Scientist: A tryptophan stands out amid the acidic residues of this site on the ferredoxin component of an alkene monooxygenase system from Pseudomonadota. The binder is a nanobody, numbered sequentially rather than by an antibody scheme.

Target: MNLHAPNAEQDDIEYVDVCAVDDLWDGEMDVFDVGEHEVLLVKHEGRFHAYDGICPHQSVSLVEGHLTEDGVLICKAHEWQFSVEGGQGINPANVCLQSFPLKVEGGRVLIGTEPLPKEGEA

Starting binder: EVQLVESGGGLVQAGESLRLSCAASGSISDFRYAGWYRQPPGKQREGVAAIRRDGDIRYAESVKGRFAISKANAKNTVYLQMNSLRPEDTAVYYCKVSYDSKQYWGQGTQVTVSS

Computed backbone of the complex, before any changes:
């Protein structure tokens, strides 16, 4: 079985149960301790997204900002903007939020303790 | 660590009012989010009302105009005023707060509305 985390043992991905699916309202976001990370969980249009909760520009939590109806995450400090769909920067466009593994099982939201691979240092 | 204790639930007739209280350990002015959720019999827990630290307030559509959330920082207490109660408001009501990347829940208080 092939998964996007290239490892011979799939059960190496460690998940933390952070909440029930209905514990977050649509259009809301909150942060959770997941392993050694603060992870932002966003519910938008009935779907969940999980990102590093710390704005990549400064050490400000994204949860202190806001989420627009059309799915733009806005950082409080300097109003950096990110698409909730995949975390791609809108302004500035050359930055992307760090994603975390996320799954929903039995009405619970689970977040992986290790971030997904990205080209953050490339 | 935050401890939450709900009170004010009970049995009432439709059209009556109840006021729920959620007493918190520590200062509620530090909570990023404080809110009320409910779990109707046999259903999943659902959001009812919430207040953010910046004062933004949100209500479930089914309770708008009937319920009001508030907080009293000096008393470390979050309130839910429930007016014009209906049988479908019957549920266990839970207080939830978010603080320092953690969420805290009370143990719940039963509200039963008879027709």
């Amino acid at each position: 079985m092939n998964l996007h985390a290239p490892n011979a043992e799939q059960d190496d991905i460690e998940y933390v149960d952070v909440c029930a699916v209905d514990d977050l309202w649509d259009g809301e976001m909150d942060v959770f301790d997941v392993g050694e990370h603060e992870v932002l969980l966003v519910k938008h249009e009935g779907r969940f997204h999980a990102y590093d909760g710390i704005c990549p520009h400064q050490s400000v939590s994204l949860v202190e900002g806001h989420l627009t109806e059309d799915g733009v995450l806005i950082c409080k400090a300097h109003e950096w903007q990110f698409s909730v769909e995949g975390g791609q920067g809108i302004n500035p466009a050359n930055v992307c939020l760090q994603s975390f593994p996320l799954k929903v099982e039995g009405g619970r939201v689970l977040i992986g303790t290790e971030p997904l691979p990205k080209e953050g240092e490339a | 660590e935050v401890q939450l204790v709900e009170s004010g639930g009970g049995l009432v007739q439709a059209g009556e009012s109840l006021r729920l209280s959620c007493a918190a350990s520590g200062s509620i002015s530090d909570f990023r989010y404080a809110g009320w959720y409910r779990q109707p019999p046999g259903k999943q827990r659902e959001g009812v009302a919430a207040i953010r630290r910046d004062g933004d307030i949100r209500y479930a559509e089914s309770v708008k105009g009937r319920f009001a959330i508030s907080k009293a920082n000096a008393k470390n207490t979050v309130y839910l005023q429930m007016n014009s109660l209906r049988p479908e408001d019957t549920a266990v009501y839970y207080c939830k707060v978010s603080y320092d990347s953690k969420q805290y829940w009370g143990q719940g208080t039963q509200v039963t509305v008879s027709s």

Colleague: That is the target's W25, near its D23, E28 and D30. Every structure and outcome here is computed, not measured. Mutations are always in the binder, and the residues they touch belong to the target. The starting design is our baseline until a mutant is predicted to beat it.

Scientist: R52 grazes G65, S98 hydrogen-bonds to D30, and S101 to E38. Does predicted binding survive R52M, S98K and S101F intact?

Colleague: No, it weakens greatly. The model cannot place this mutant reliably, so no contacts explain why.

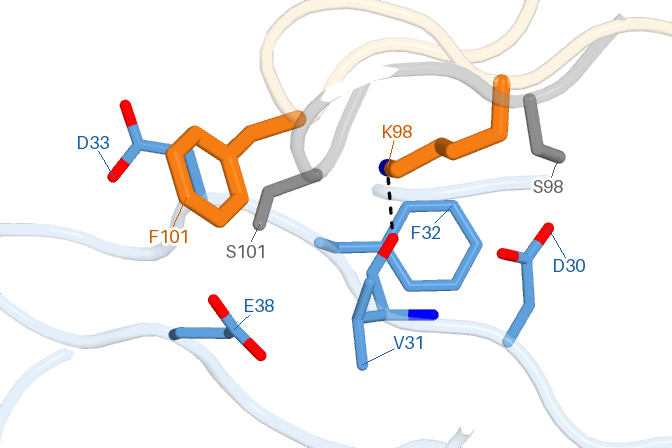
S101F and S98K near target D30 and E38, with old side chains gray, new ones orange and target residues blue. The close-ups each come from a single predicted structure, whose polar contacts are dashed; the text counts only contacts that most of the models share.

Scientist: R32 forms a salt bridge with D30 and rests against V63. R58 touches W25, bonds to D26's backbone and pairs with E28. D100 has no steady partner. If I introduce R32L, R58I and D100Y, does predicted binding go down?

Colleague: Yes, it drops. L32 keeps only V63, I58 only W25, and Y100 finds nothing. Greasy side chains cannot replace the arginines' polar bonds, which probably matters on so acidic a surface.

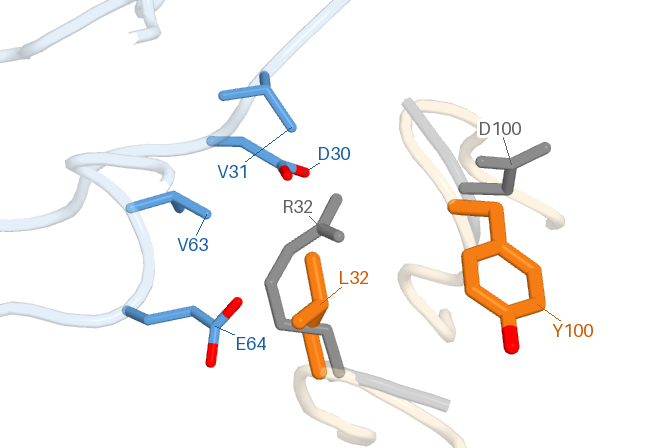
R32L and D100Y, with target D30 and V63.

Scientist: R53 pairs with E64, while S98 and S101 bond to D30 and E38. Should the R53K, S98W, S101N mutant bind worse than the baseline?

Colleague: Yes, it is predicted to be far worse, with no trustworthy pose. Tryptophan may be too large for the serine's place.

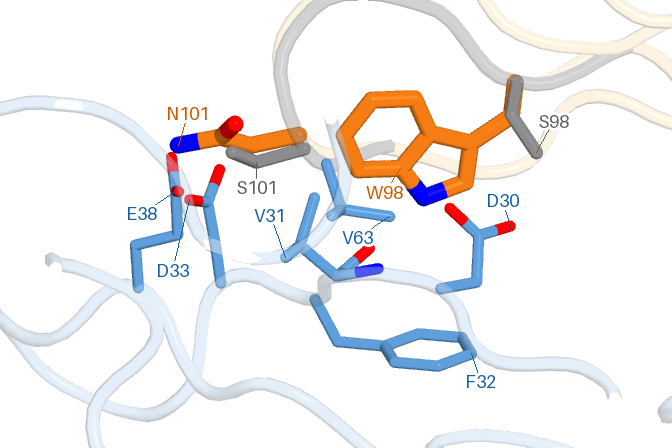
S101N and S98W laid onto the baseline's pose, with target D30 and E38.

Scientist: R52 and Y59 only brush G65 and W25, and S98 bonds to D30. Weaker or stronger: the binder with R52K, Y59G and S98H?

Colleague: Much weaker in the prediction, and again its placement is uncertain. Replacing S98 is the common thread in these unplaced mutants.

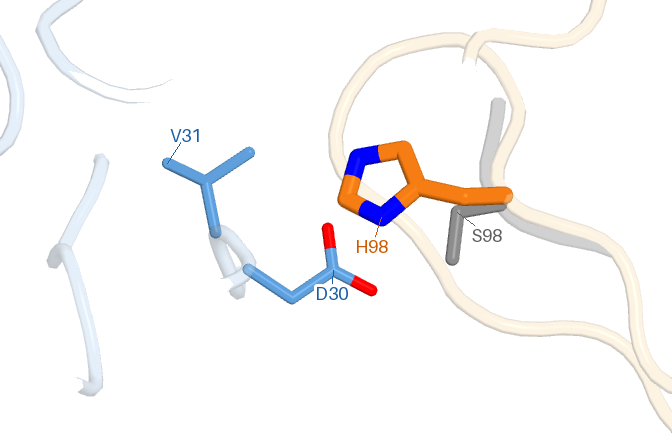
S98H laid onto the baseline's pose, with target D30 and V31.

Scientist: Y33 lightly touches E28, and R53 pairs with E64. Does modelled binding survive Y33H and R53K?

Colleague: Yes, about intact, so the baseline stays. H33 hydrogen-bonds to D30, and Y37 to E28, while K53 lets go of E64 and the R58 and K102 salt bridges disappear. Gains and losses may cancel.

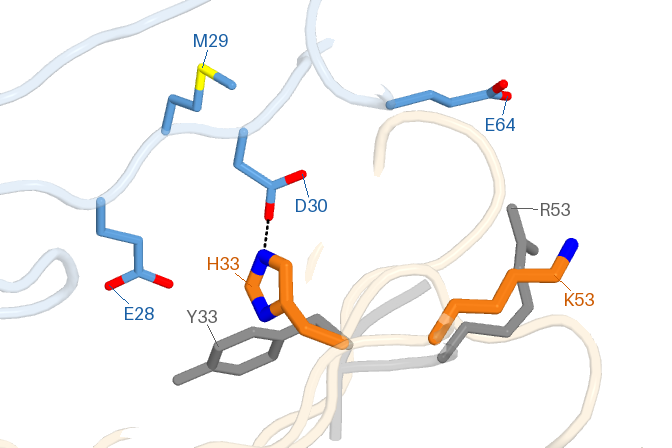
Y33H and R53K, with target E28, D30 and E64.

Scientist: R52 skims G65, R58 holds W25, D26 and E28, and S98 bonds to D30. With R52H, R58Y and S98R, does predicted binding go down?

Colleague: Yes, steeply, leaving no dependable pose. Even positive residues at 98 fare badly beside the acidic D30, so I suspect size matters there, although S98 never changes alone.

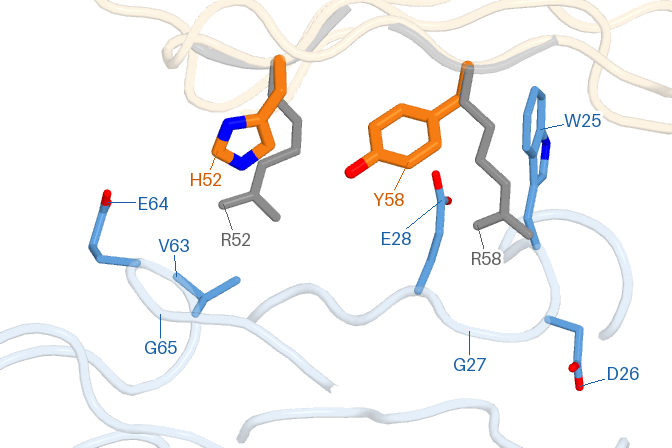
R58Y and R52H laid onto the baseline's pose, with target W25, E28 and G65.

Scientist: The binder's own D30 and D56 have no steady partners, and R32 touches the target's D30 and V63. Should the D30G, R32Y, D56E mutant bind worse?

Colleague: No, it is predicted to bind better and becomes the baseline. Y32 hydrogen-bonds to the target's D30 and lies against V31 and V63. G30 stays free, and E56 grazes H66. Y33 gains a bond to E28 and R52 to V63's backbone, though R58 loses its salt bridge. Tyrosine plausibly suits a spot that is part polar, part greasy, but shedding an acid could also help.

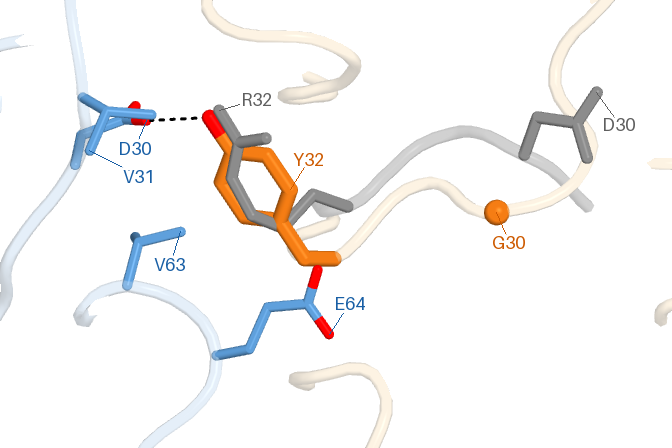
R32Y and D30G, with target D30, V31 and V63.

Scientist: Y33 now bonds to E28, and Y59 brushes W25. Weaker or stronger with Y33I and Y59L?

Colleague: Weaker, as modelled. L59 still brushes W25, but I33 meets E28 with no way to hydrogen-bond, and Y32 and K96 lose their bonds to D30. Position 33 seems to need a polar group.

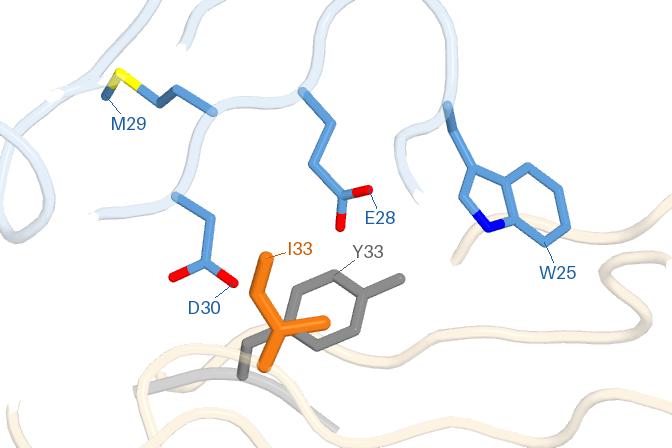
Y33I, with target E28 and D30.

Scientist: Y33 bonds to E28, while Q103 bonds to D30 and V31's backbone and touches F32. Does predicted binding survive Y33K and Q103V?

Colleague: Yes, and it improves, so both carry forward. K33 forms salt bridges with E28 and D30 and bonds to M29's backbone. V103 gives up the hydrogen bonds but stays against D30 and F32, and R58 regains E28. A positive charge between acids is a likely benefit, though the valine may contribute.

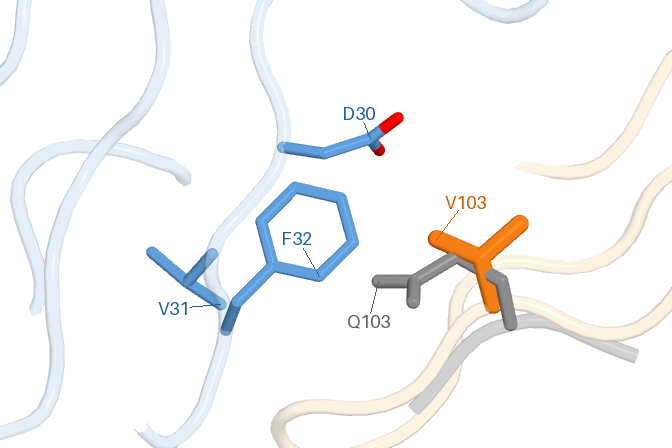
Q103V, with target D30, V31 and F32.

Scientist: R53 pairs with E64, E56 bonds to H66, and R58 holds W25, D26 and E28. If I introduce R53E, E56R and R58D, does predicted binding go down?

Colleague: Yes, sharply. E53 lies against M29 and E64, R56 grazes L67, and D58 keeps only W25. Acids now replace the partners of E64 and E28, so repulsion is a likely cause.

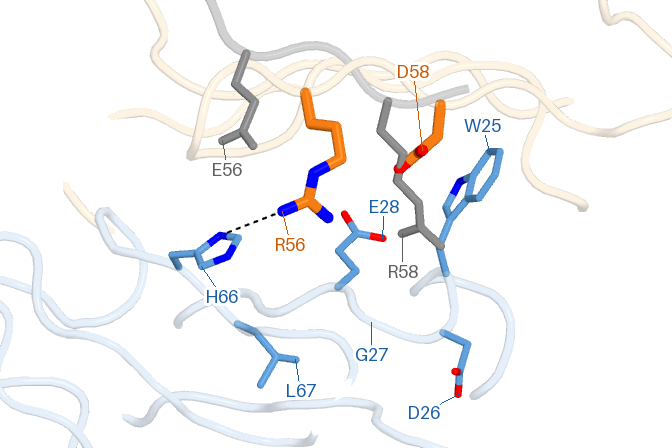
R58D and E56R, with target W25, E28 and H66.

Scientist: A34 and Y99 make no steady contact, and D100 just reaches V31. Should the A34I, Y99M, D100G mutant bind worse than the baseline?

Colleague: No, the prediction is better, and it takes over as baseline. The new residues touch no more than the old, though Y37 regains a bond to D23's backbone. The contacts explain little; loop shape or reduced negative charge may be involved.

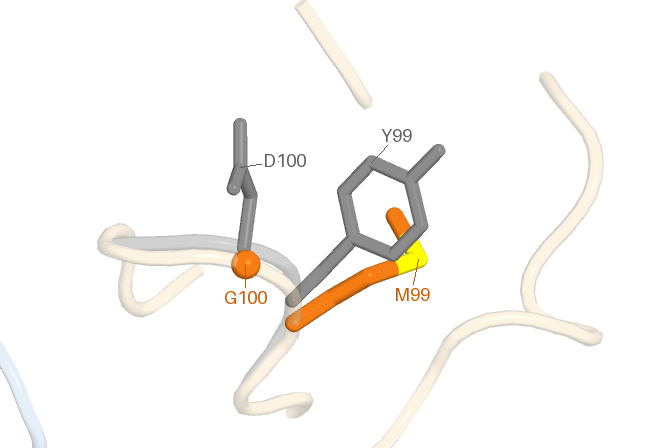
D100G and Y99M, with no target residue close enough to draw.

Scientist: Y32 bonds to D30 and V31's backbone and leans on V63. R58 holds W25, D26 and E28. Weaker or stronger with Y32K and R58Y?

Colleague: Far weaker by prediction, with no reliable pose to inspect. Both old residues are well connected, so either loss could be responsible.

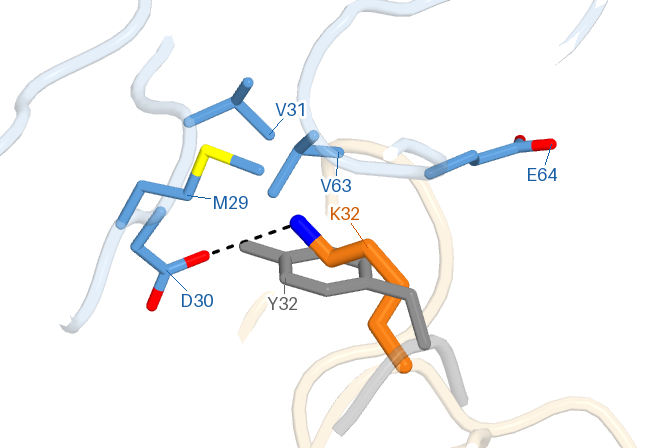
Y32K, with target D30, V31 and V63.

Scientist: Y32 spans D30, V31 and V63, and K96 pairs with D30 and bonds to D23's backbone. Does modelled binding survive Y32N and K96Y?

Colleague: No, it weakens severely. N32 keeps D30 and V63 but loses V31, Y96 hardly reaches D30, and K33 loses its bridge there too. Stripping D30 of its positive partners probably hurts.

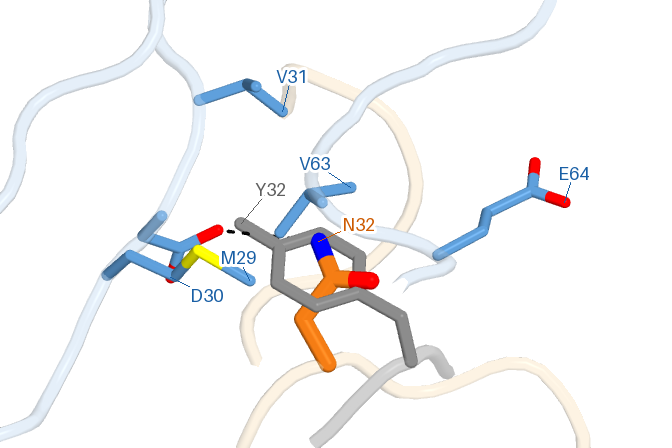
Y32N, with target D30, V31 and V63.

Scientist: R53 pairs with E64, S101 bonds to D33 and touches F32 and E38, and K102 grazes V31. With R53P, S101D and K102R, does predicted binding go down?

Colleague: Yes, a long way, and the model settles on no convincing pose. Proline might distort CDR2, or D101 might be repelled by D33 and E38.

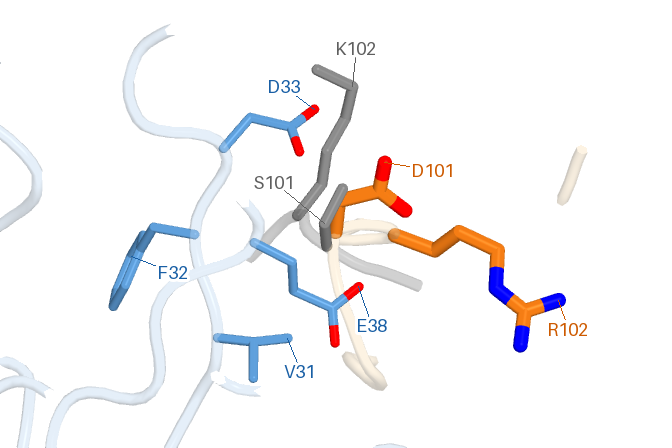
S101D and K102R, with target V31, D33 and E38.

Scientist: Y32 covers D30, V31 and V63, K33 holds E28, M29 and D30, and V103 touches D30 and F32. Should the Y32R, K33I, V103Q mutant bind worse?

Colleague: Yes, far worse in the model. R32 and Q103 recover their starting contacts, but I33 merely rests against E28. Losing both the lysine's charge and the tyrosine's hold on V31 probably outweighs those recovered bonds.

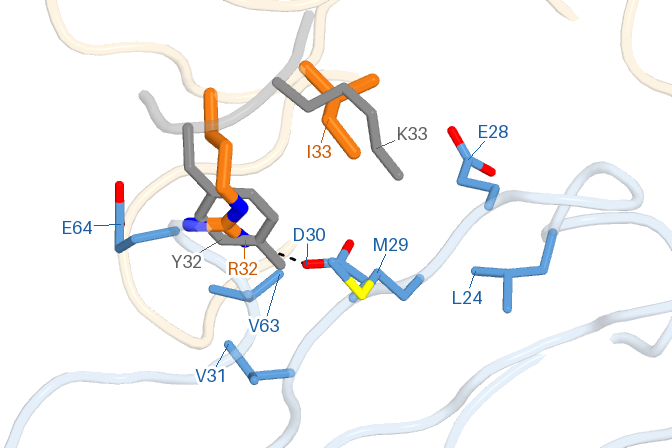
Y32R and K33I, with target E28, D30 and V63.

Scientist: R52 bonds to the backbone of E64 and G65, Y32 spans D30, V31 and V63, and V103 touches D30 and F32. Weaker or stronger with Y32N, R52L and V103L?

Colleague: Much weaker, the model predicts. N32 holds only V31, L52 skims V63 and E64, and L103 touches D23 and F32. Asparagine seems too short to match tyrosine's reach, and leucine's side chain cannot hydrogen-bond.

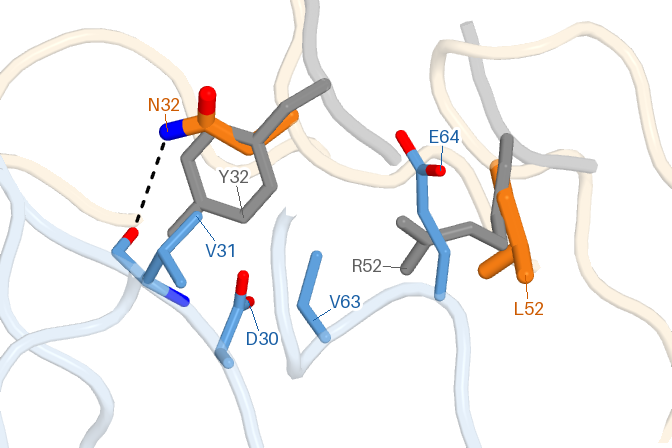
Y32N and R52L, with the old binder laid onto the new pose beside target D30, V31, V63 and E64.

Scientist: Y32 has those same partners, E56 brushes H66, and S101 meets F32, D33 and E38. Does predicted binding survive Y32R, E56D and S101R?

Colleague: No, it falls heavily, even though R32 pairs with D30 and R101 with D33 and E38. D56 has no partner, position 32 loses V31, and Y37 loses D23 and its bond to W25. New salt bridges apparently cannot make up for a disturbed fit.

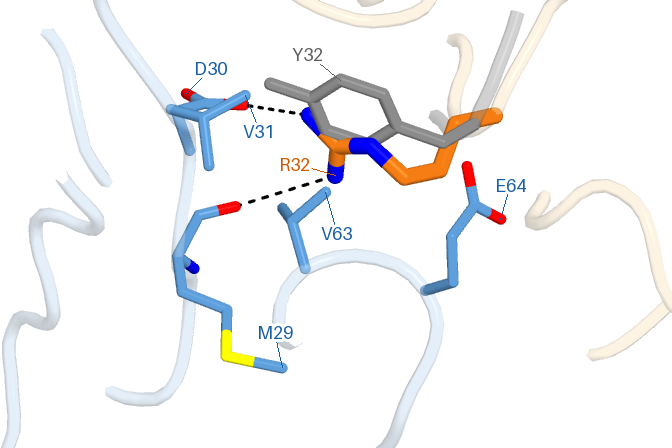
Y32R, with target D30, V63 and E64.

Scientist: D54 grazes H66, Y32 spans D30, V31 and V63, and S101 meets F32, D33 and E38. If I introduce Y32I, D54T and S101N, does predicted binding go down?

Colleague: Yes, greatly. I32 touches V63 and E64 but neither D30 nor V31, T54 has no partner, and N101 keeps D33 and E38. A greasy side chain seems to do only part of tyrosine's job.

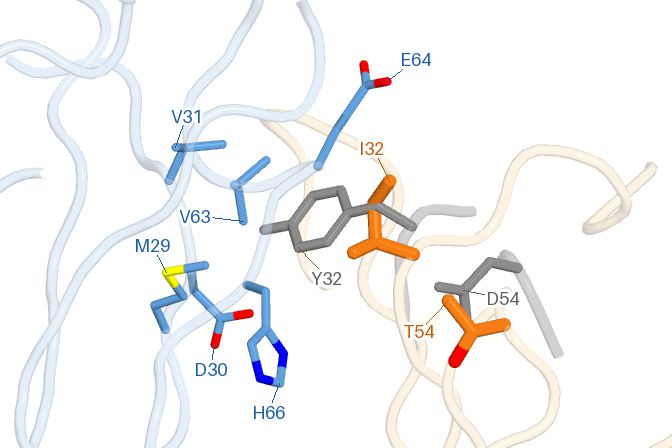
Y32I and D54T, with target D30, V63 and H66.

Scientist: Which design comes out best overall?

Colleague: The one carrying D30G, R32Y, Y33K, A34I, D56E, Y99M, D100G and Q103V. It is predicted to bind far better than the start, with a confidently modelled interface.

Final binder: EVQLVESGGGLVQAGESLRLSCAASGSISGFYKIGWYRQPPGKQREGVAAIRRDGEIRYAESVKGRFAISKANAKNTVYLQMNSLRPEDTAVYYCKVSMGSKVYWGQGTQVTVSS

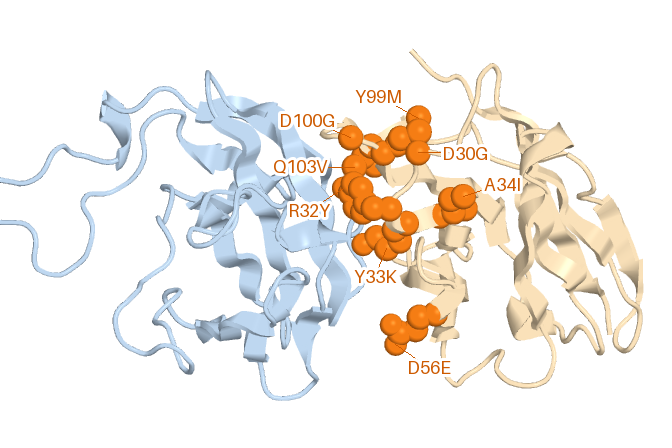
The final complex, with the target pale blue, the binder pale orange and side chains that differ from the start as orange spheres.

Scientist: So what does this target want from a binder?

Colleague: The predictions favor well-placed positive and hydrogen-bonding groups around the target's D30 and E28: lysines at binder positions 33 and 96, arginine at 58 and a small serine at 98. At 32 they favor tyrosine, which bonds to D30 while covering V31 and V63. The binder's R52 and R53 hold the region around E64, while its S101 and V103 fit against F32. Its framework residues Y37, R45 and W105 engage D23, and Y37, R58 and A60 surround W25.

They argue against bulk at 98, greasy residues at 33, acids at 53 and 58, and trading Y32 for extra charge. Since these mutations come in groups, each preference remains an inference.